# Shaping a minibinder against a jacalin-type lectin domain

A phenylalanine sits in a loop of this target, a jacalin-type lectin domain-containing protein from Laurasiatheria, near strands bearing aromatic and acidic side chains. A 63-residue helical minibinder was modelled against that surface. All structures and binding verdicts here came from computation, and none from experiment.

Target: MLPWLTVALLWSPTCWAQQVYGPGGGTYFSTSRDFQNDITGIRVFIGPLGLIKSIQVRFGSSWSEKYGAPGGTPQEFLLQPGEYITRVDGSYKIFLRHLVIYTSYGHDATFGENGGRSFSAFPDGSEKVLTGVFGQHKPLGISSIGFDWDYPIVDP

Starting binder: MDYAALSPAERARWVRIYRRVLRMIARFFREWADHPDVEEKARYFRYLRDRRAVVRRKLRLAQ

The two are predicted to dock like this:
């Protein structure tokens, strides 16, 4: 007897691929490994030409390791208690250039400088929030980025 | 009972964590099936499997 999850995957009208933005290549990374805590902040490292070099994500009271290329000047946005990220806009050329995060309290924060191809990332349900970031990086920057959306651990 | 019982609030939180882990496993099979880095894929699956076991023990779920 097959699990319902296996049957559901076989009968799904859409085969899901992990949604990723950017040309890709390089080393894979993922922050979705912290399963017990909600995201409480984002820190982005901006290079001299305004592109995004690397990213850290705050889970609970702790920052993740830095994912991406070395260098850059940090910019960060801390979420208030009960605040969640509900949408991410951005842009890329060869590397990630720009992110705009939007929160459940109506706040937004902008990182980097817009350029190249734009994207908008948001969940398939209004109750879901940003729970992780993944992608690839090369020595000079982030070559692809994707976002995990799920229900928060702490009820809003 | 071999552990102190979780409070209702603590148990509710761990149930939500469990549901998240189960959804992460489901997404792994949907979205990582064709992932080109076999070693990273295997490492991520082992992580998810181990996390599921931890949460099941916390909730005292039968195997």
């Amino acid at each position: 007897m097959l699990p319902w999850l296996t049957v559901a995957l076989l009968w799904s009208p859409t085969c899901w691929a992990q949604q990723v933005y950017g040309p890709g290549g390089g080393t894979y990374f993922s922050t979705s490994r912290d399963f017990q805590n909600d995201i409480t902040g984002i820190r982005v490292f901006i290079g001299p030409l305004g592109l995004i070099k690397s990213i850290q994500v705050r889970f609970g009271s702790s920052w993740s390791e830095k994912y991406g290329a070395p260098g850059g000047t940090p910019q960060e946005f801390l979420l208030q208690p009960g605040e969640y990220i509900t949408r991410v806009d951005g842009s890329y050329k060869i590397f990630l250039r720009h992110l705009v995060i939007y929160t459940s309290y109506g706040h937004d924060a902008t990182f980097g400088e817009n350029g190249g191809r734009s994207f908008s990332a948001f969940p398939d349900g209004s109750e879901k929030v940003l729970t992780g970031v993944f992608g690839q990086h090369k020595p000079l920057g982030i070559s692809s980025i994707g976002f995990d959306w799920d229900y928060p651990i702490v009820d809003p | 009972m071999d552990y102190a019982a979780l409070s209702p609030a603590e148990r509710a939180r761990w149930v939500r964590i469990y549901r998240r882990v189960l959804r992460m496993i489901a997404r792994f099979f949907r979205e990582w099936a064709d992932h080109p880095d076999v070693e990273e894929k295997a490492r991520y699956f082992r992580y998810l499997r181990d996390r599921r076991a931890v949460v099941r023990r916390k909730l005292r779920l039968a195997q």

In the starting model, the binder's first helix laid I17 and V21 against target F35 and paired R16, R20, R23 and R27 with target aspartates. A script introduced substitutions into the template, meaning the best design so far. Substituted positions always belong to the binder.

## 1. E31Y and H35N

E31, in the first helix, rested against target Q18, while H35, in the following loop, touched target Y28. The pair was predicted to improve binding and became the template. The binder shifted, with both old contacts preserved and Y31 also reaching target F134. An aromatic partner for F134 plausibly helped, although the two substitutions were not separated.

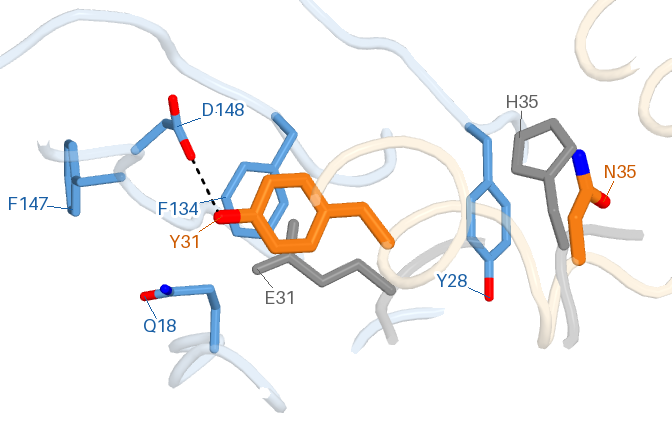
E31Y and H35N near target Q18, Y28 and F134, with old side chains in gray, new ones in orange and target residues in blue. Only one of the repeated predictions is pictured each time, with dashes for its possible hydrogen bonds; the discussion ignores those that don't recur across predictions.

## 2. R13K

R13, early in the first helix, only grazed target I153. Lysine was predicted to be tolerated, with no real gain, so the template stayed. K13 leaned on I153, and contacts gained by binder R16 may have offset those lost further along the helix.

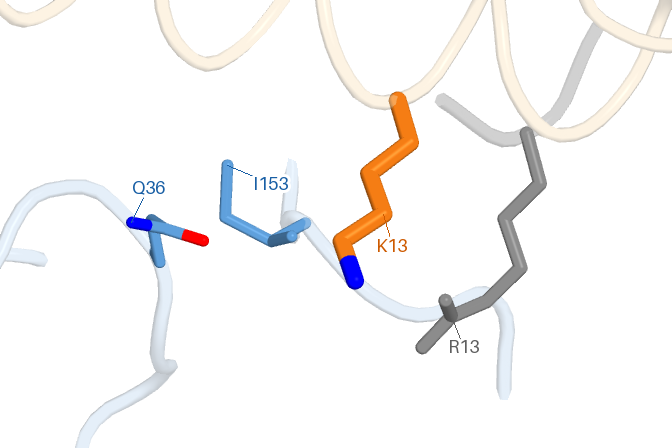
R13K beside target Q36 and I153.

## 3. R23N and W32I

In the first helix, R23 formed a salt bridge with target D150, and W32 lay against target Y28 and F29 while hydrogen bonding to S30. Replacing both was predicted to impair binding. No reliable placement emerged, and the loss of either the charge pair or the broad indole ring could have been responsible.

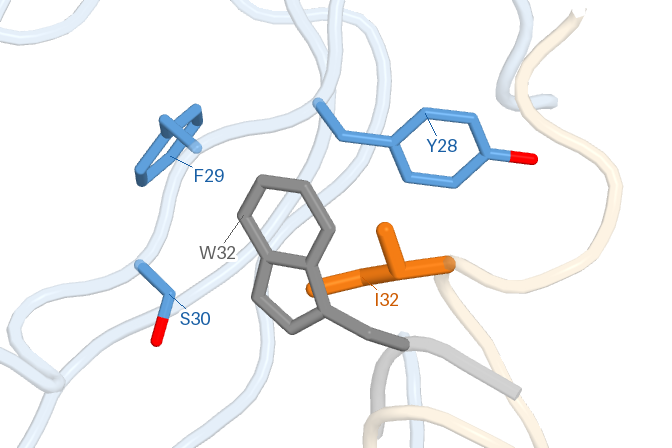
W32I with target Y28, F29 and S30.

## 4. Y31H and L48Q

Y31 contacted target Q18 and F134, and L48, in the second helix, touched target F35. This variant was predicted to be severely damaging, and its position on the target was uncertain. Both substitutions put more polar groups beside phenylalanines, which may have weakened hydrophobic packing.

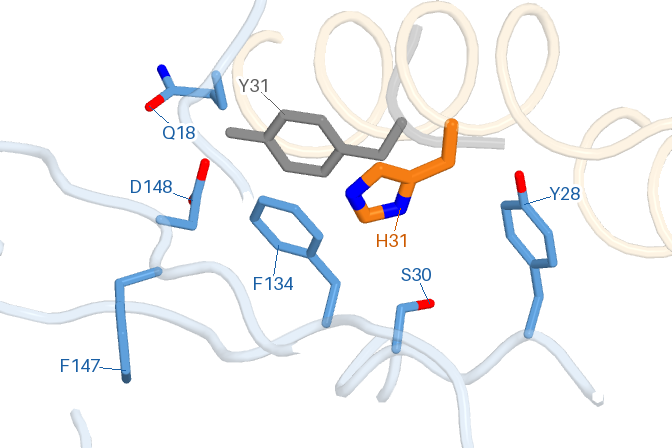
Y31H near target Q18, Y28 and F134.

## 5. I25Y

I25, midway along the first helix, sat against target F35. Tyrosine here was predicted to destabilize the complex greatly. The model found no convincing arrangement, perhaps because the larger ring could not fit beside F35.

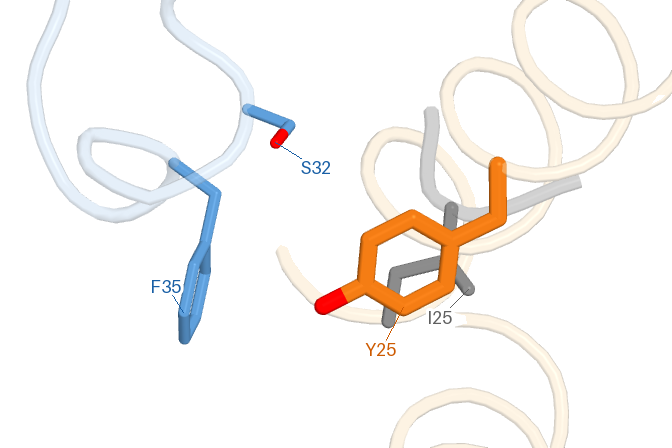
I25Y next to target S32 and F35.

## 6. Y18S and R23N

Y18, in the first helix, brushed target Q36, and R23 paired with target D150. Together, the substitutions were predicted to impair binding sharply, leaving no dependable pose. Both variants carrying R23N had now lost ground, which suggested that the salt bridge mattered, though neither isolated it.

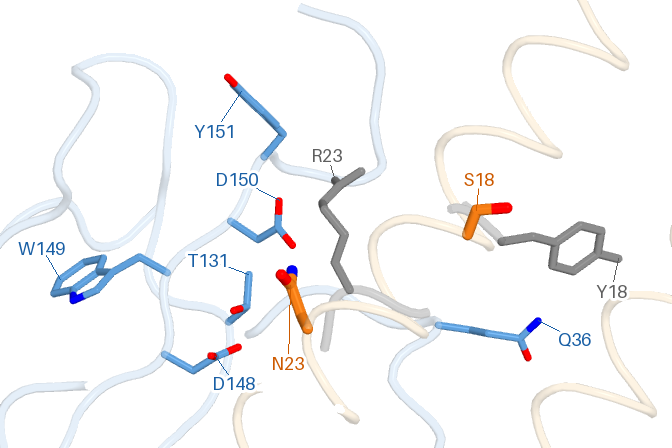
Y18S and R23N with target Q36, D150 and Y151.

## 7. M24T and E40R

M24, in the first helix, nestled against target F35 and T131, whereas E40, in the second, skimmed target T27 and Y28. The combination was predicted to be advantageous and was carried forward as the template.

Neither new side chain made much contact: T24 lay lightly against target S32, D148 and D150, and R40 against G26 and T27. The binder resettled, however, bringing its R13 and W14 onto target Q36. A smaller residue at 24 may have allowed this, but the credit belonged to the pair.

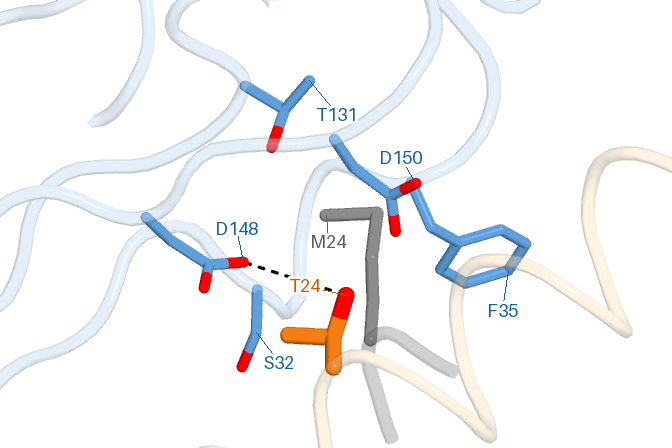
M24T among target S32, F35, T131, D148 and D150.

## 8. T24R

T24 made only glancing contact with target S32, D148 and D150. Arginine was predicted to be highly damaging, and the binder could not be placed with confidence. Despite the nearby aspartates, there was probably too little room for so long a charged side chain.

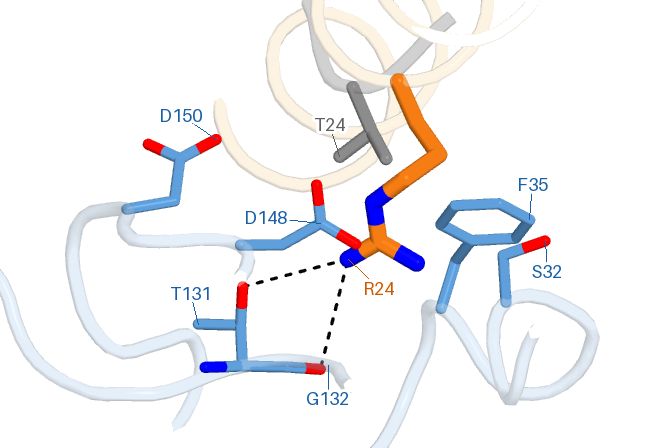
T24R near target S32, F35, D148 and D150.

## 9. W14Q and R20Y

W14 leaned on target Q36. R20, further along the first helix, formed a salt bridge with target D38, hydrogen bonded to the backbone at N37 and Y151, and touched T131, D150 and I153. A large loss of binding was predicted, with no trustworthy pose. Tyrosine could hardly reproduce that polar network, though removing the tryptophan may also have hurt.

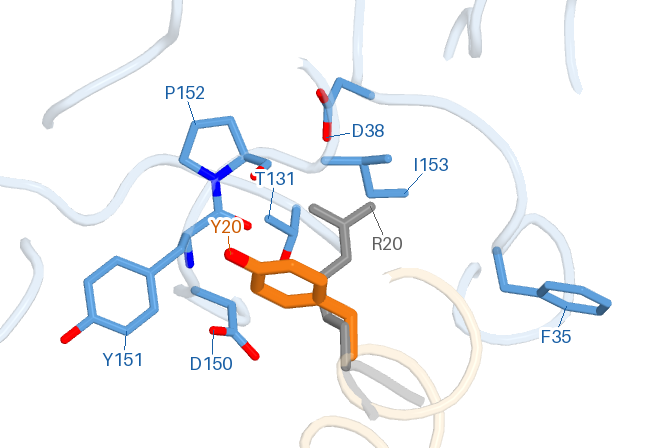
R20Y with target D38, T131, Y151 and I153.

## 10. R20K and R27M

R20 engaged target D38 and the nearby backbone, while R27, later in the same helix, bridged target D148 and D150. The variant was predicted to destabilize the complex severely, and no clear binding mode remained. Lysine kept the charge but lacked arginine's branched array of hydrogen bond donors, and methionine could form no salt bridge. Either might explain the result.

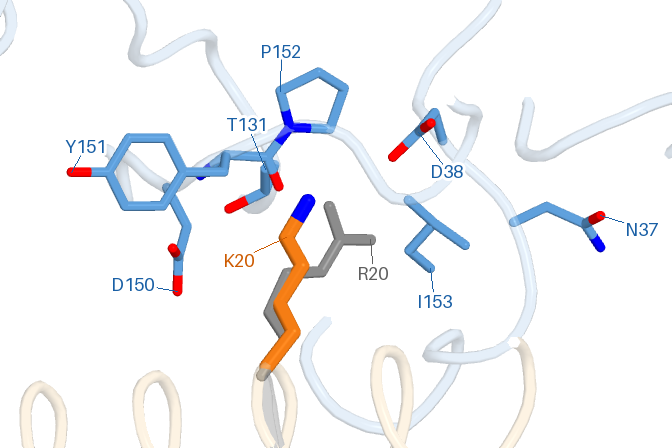
R20K with target N37, D38 and Y151.

## 11. Y31F

In this template, Y31 touched target F134 and hydrogen bonded to D148. Removing its hydroxyl was predicted to impair binding greatly. F31 still met target F134, along with Y28 and G135, but the hydrogen bond was gone and the shifted binder's I17 left target F35. A polar partner for D148 appeared to matter more than extra ring contacts.

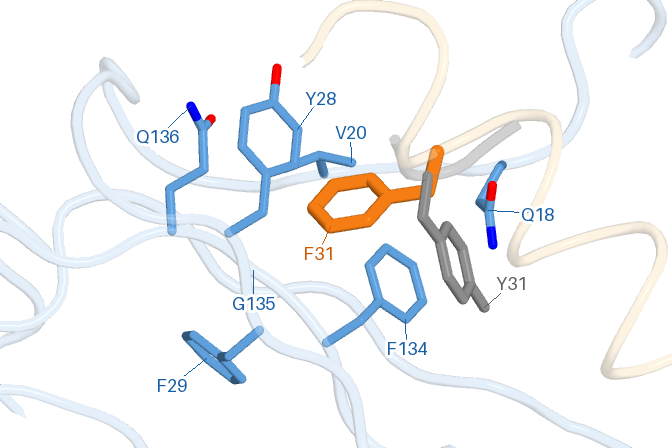
Y31F beside target Y28, F134 and G135.

## 12. R16K and I17M

R16 hydrogen bonded to the backbone of target I153 and paired with D155, while neighbouring I17 contacted target F35, Q36 and I153. These conservative changes were predicted to be very damaging. M17 kept the same partners and K16 kept the salt bridge, but the backbone bond disappeared. Binder R13 and W14 also lost contacts with target Q36, and R27 with target D150, so the cost may have come from repositioning the helix.

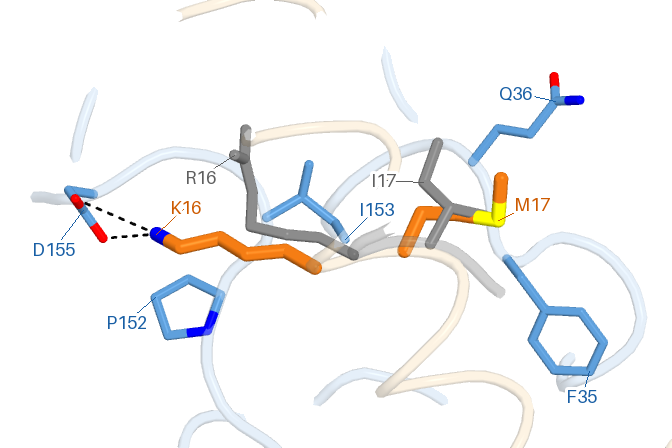
R16K and I17M with target F35, Q36, I153 and D155.

## 13. Y31E

Here Y31, the partner of target F134 and D148, reverted to its starting identity. Glutamate was predicted to destabilize the complex markedly, with no credible pose. The starting design had accommodated it, but in this template it removed a ring and probably set a negative charge near D148.

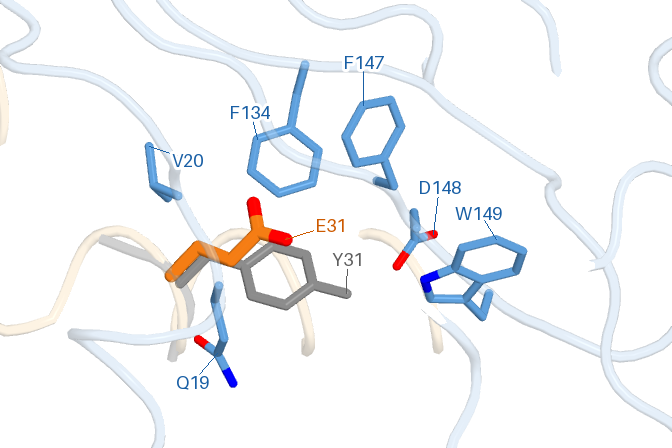
Y31E near target F134 and D148.

## 14. W14Y and Y31E

W14 rested on target Q36, and Y31 on target F134 with its bond to D148. The double substitution was predicted to impair binding heavily and gave no reliable model. Since Y31E had done the same alone, little could be learned about W14Y.

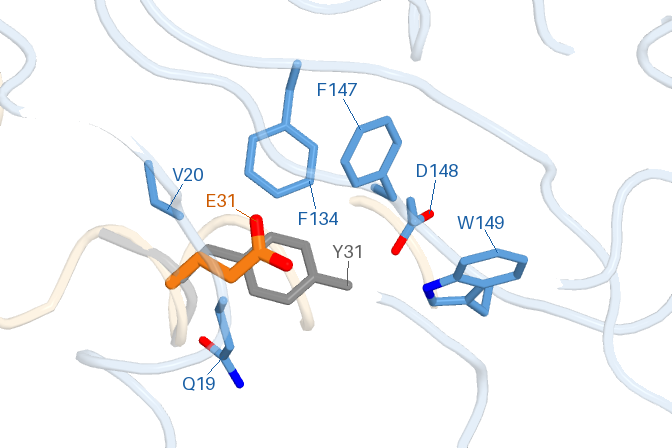
Y31E with target Q19, V20, F134 and D148.

## 15. R13E and R27Y

R13 now hydrogen bonded to the backbone of target Q36 and touched I153, while R27 paired with target D148 and D150. This variant was predicted to be strongly damaging, and its placement was unresolved. Losing two positive charges and adding a negative one likely suited the acidic surface poorly.

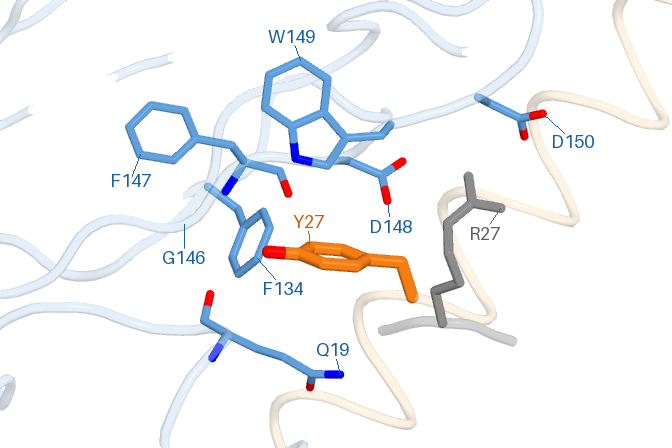
R27Y near target F134, D148 and D150.

## 16. Y31H and D34W

Y31 met target F134 and D148, whereas D34, in the binder's loop, had no consistent partner. The pair was predicted to destabilize the complex substantially, again without a secure pose. Histidine may have been too short to stand in for tyrosine, although an effect of the bulky tryptophan could not be excluded.

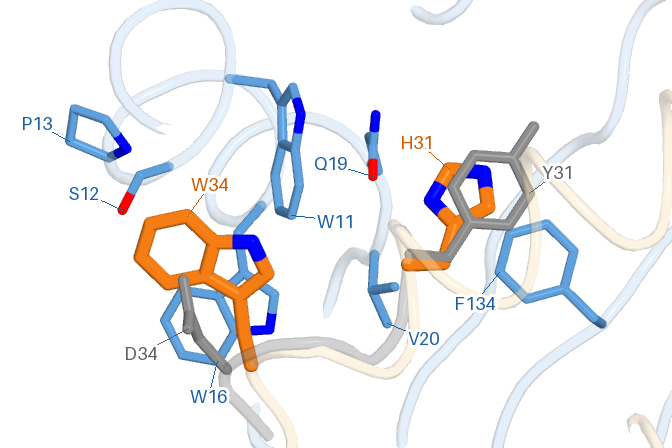
Y31H and D34W with target Q19, V20 and F134.

## 17. F28Y

Binder F28, in the first helix, lay against target S30 and F134. Adding a hydroxyl was predicted to improve binding greatly, and this variant became the template.

The new tyrosine kept both contacts and hydrogen bonded to target S30 and D148. As the binder shifted, its R51 gained hydrogen bonds to target S32, and its Y31 released target D148. Position 28 seemed to have taken over as the hydroxyl donor to that aspartate, while satisfying the serine too.

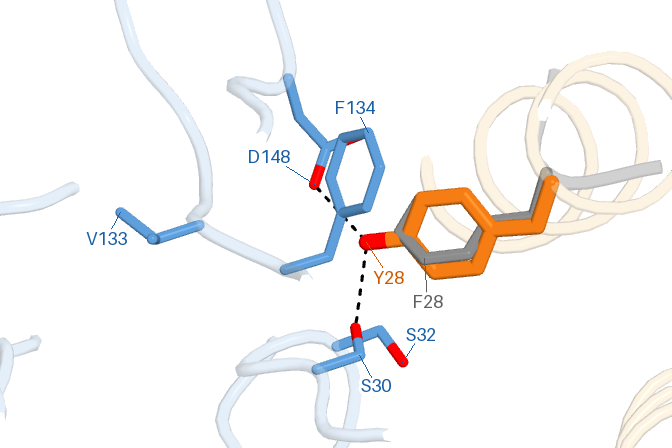
F28Y with target S30, S32, F134 and D148.

## What the predictions favor

The best design combined M24T, F28Y, E31Y, H35N and E40R. It was predicted to bind far better than the start, with a confidently modelled interface.

Final binder: MDYAALSPAERARWVRIYRRVLRTIARYFRYWADNPDVERKARYFRYLRDRRAVVRRKLRLAQ

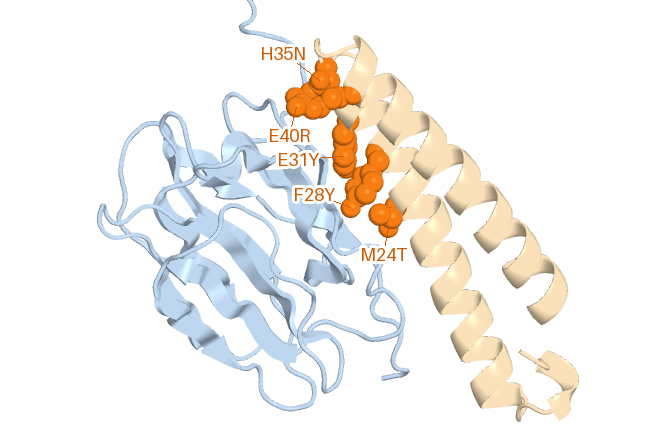
The final complex, with the target in pale blue, the binder in pale orange and side chains that differ from the start as orange spheres.

The predictions favored arginines facing the target's acidic residues: binder R20 at target D38 and the surrounding backbone, R23 at D150, and R27 at D148 and D150. Binder R13 and R16 added backbone hydrogen bonds at target Q36 and I153. Evidence for these arginines came mostly from paired substitutions, and lysine was tolerated at 13 in an earlier template.

Around target F134, the models favored aromatic residues at binder positions 28, 31 and 32. The clearest single lesson was to offer target D148 a tyrosine hydroxyl, best placed at 28, where it also reached target S30. Target F35 was met by the aliphatic binder residues I17 and V21.

The predictions argued against arginine at binder position 24, tyrosine at 25, and glutamate or phenylalanine in place of Y31, as well as against stripping positive charge from the face that met the aspartates.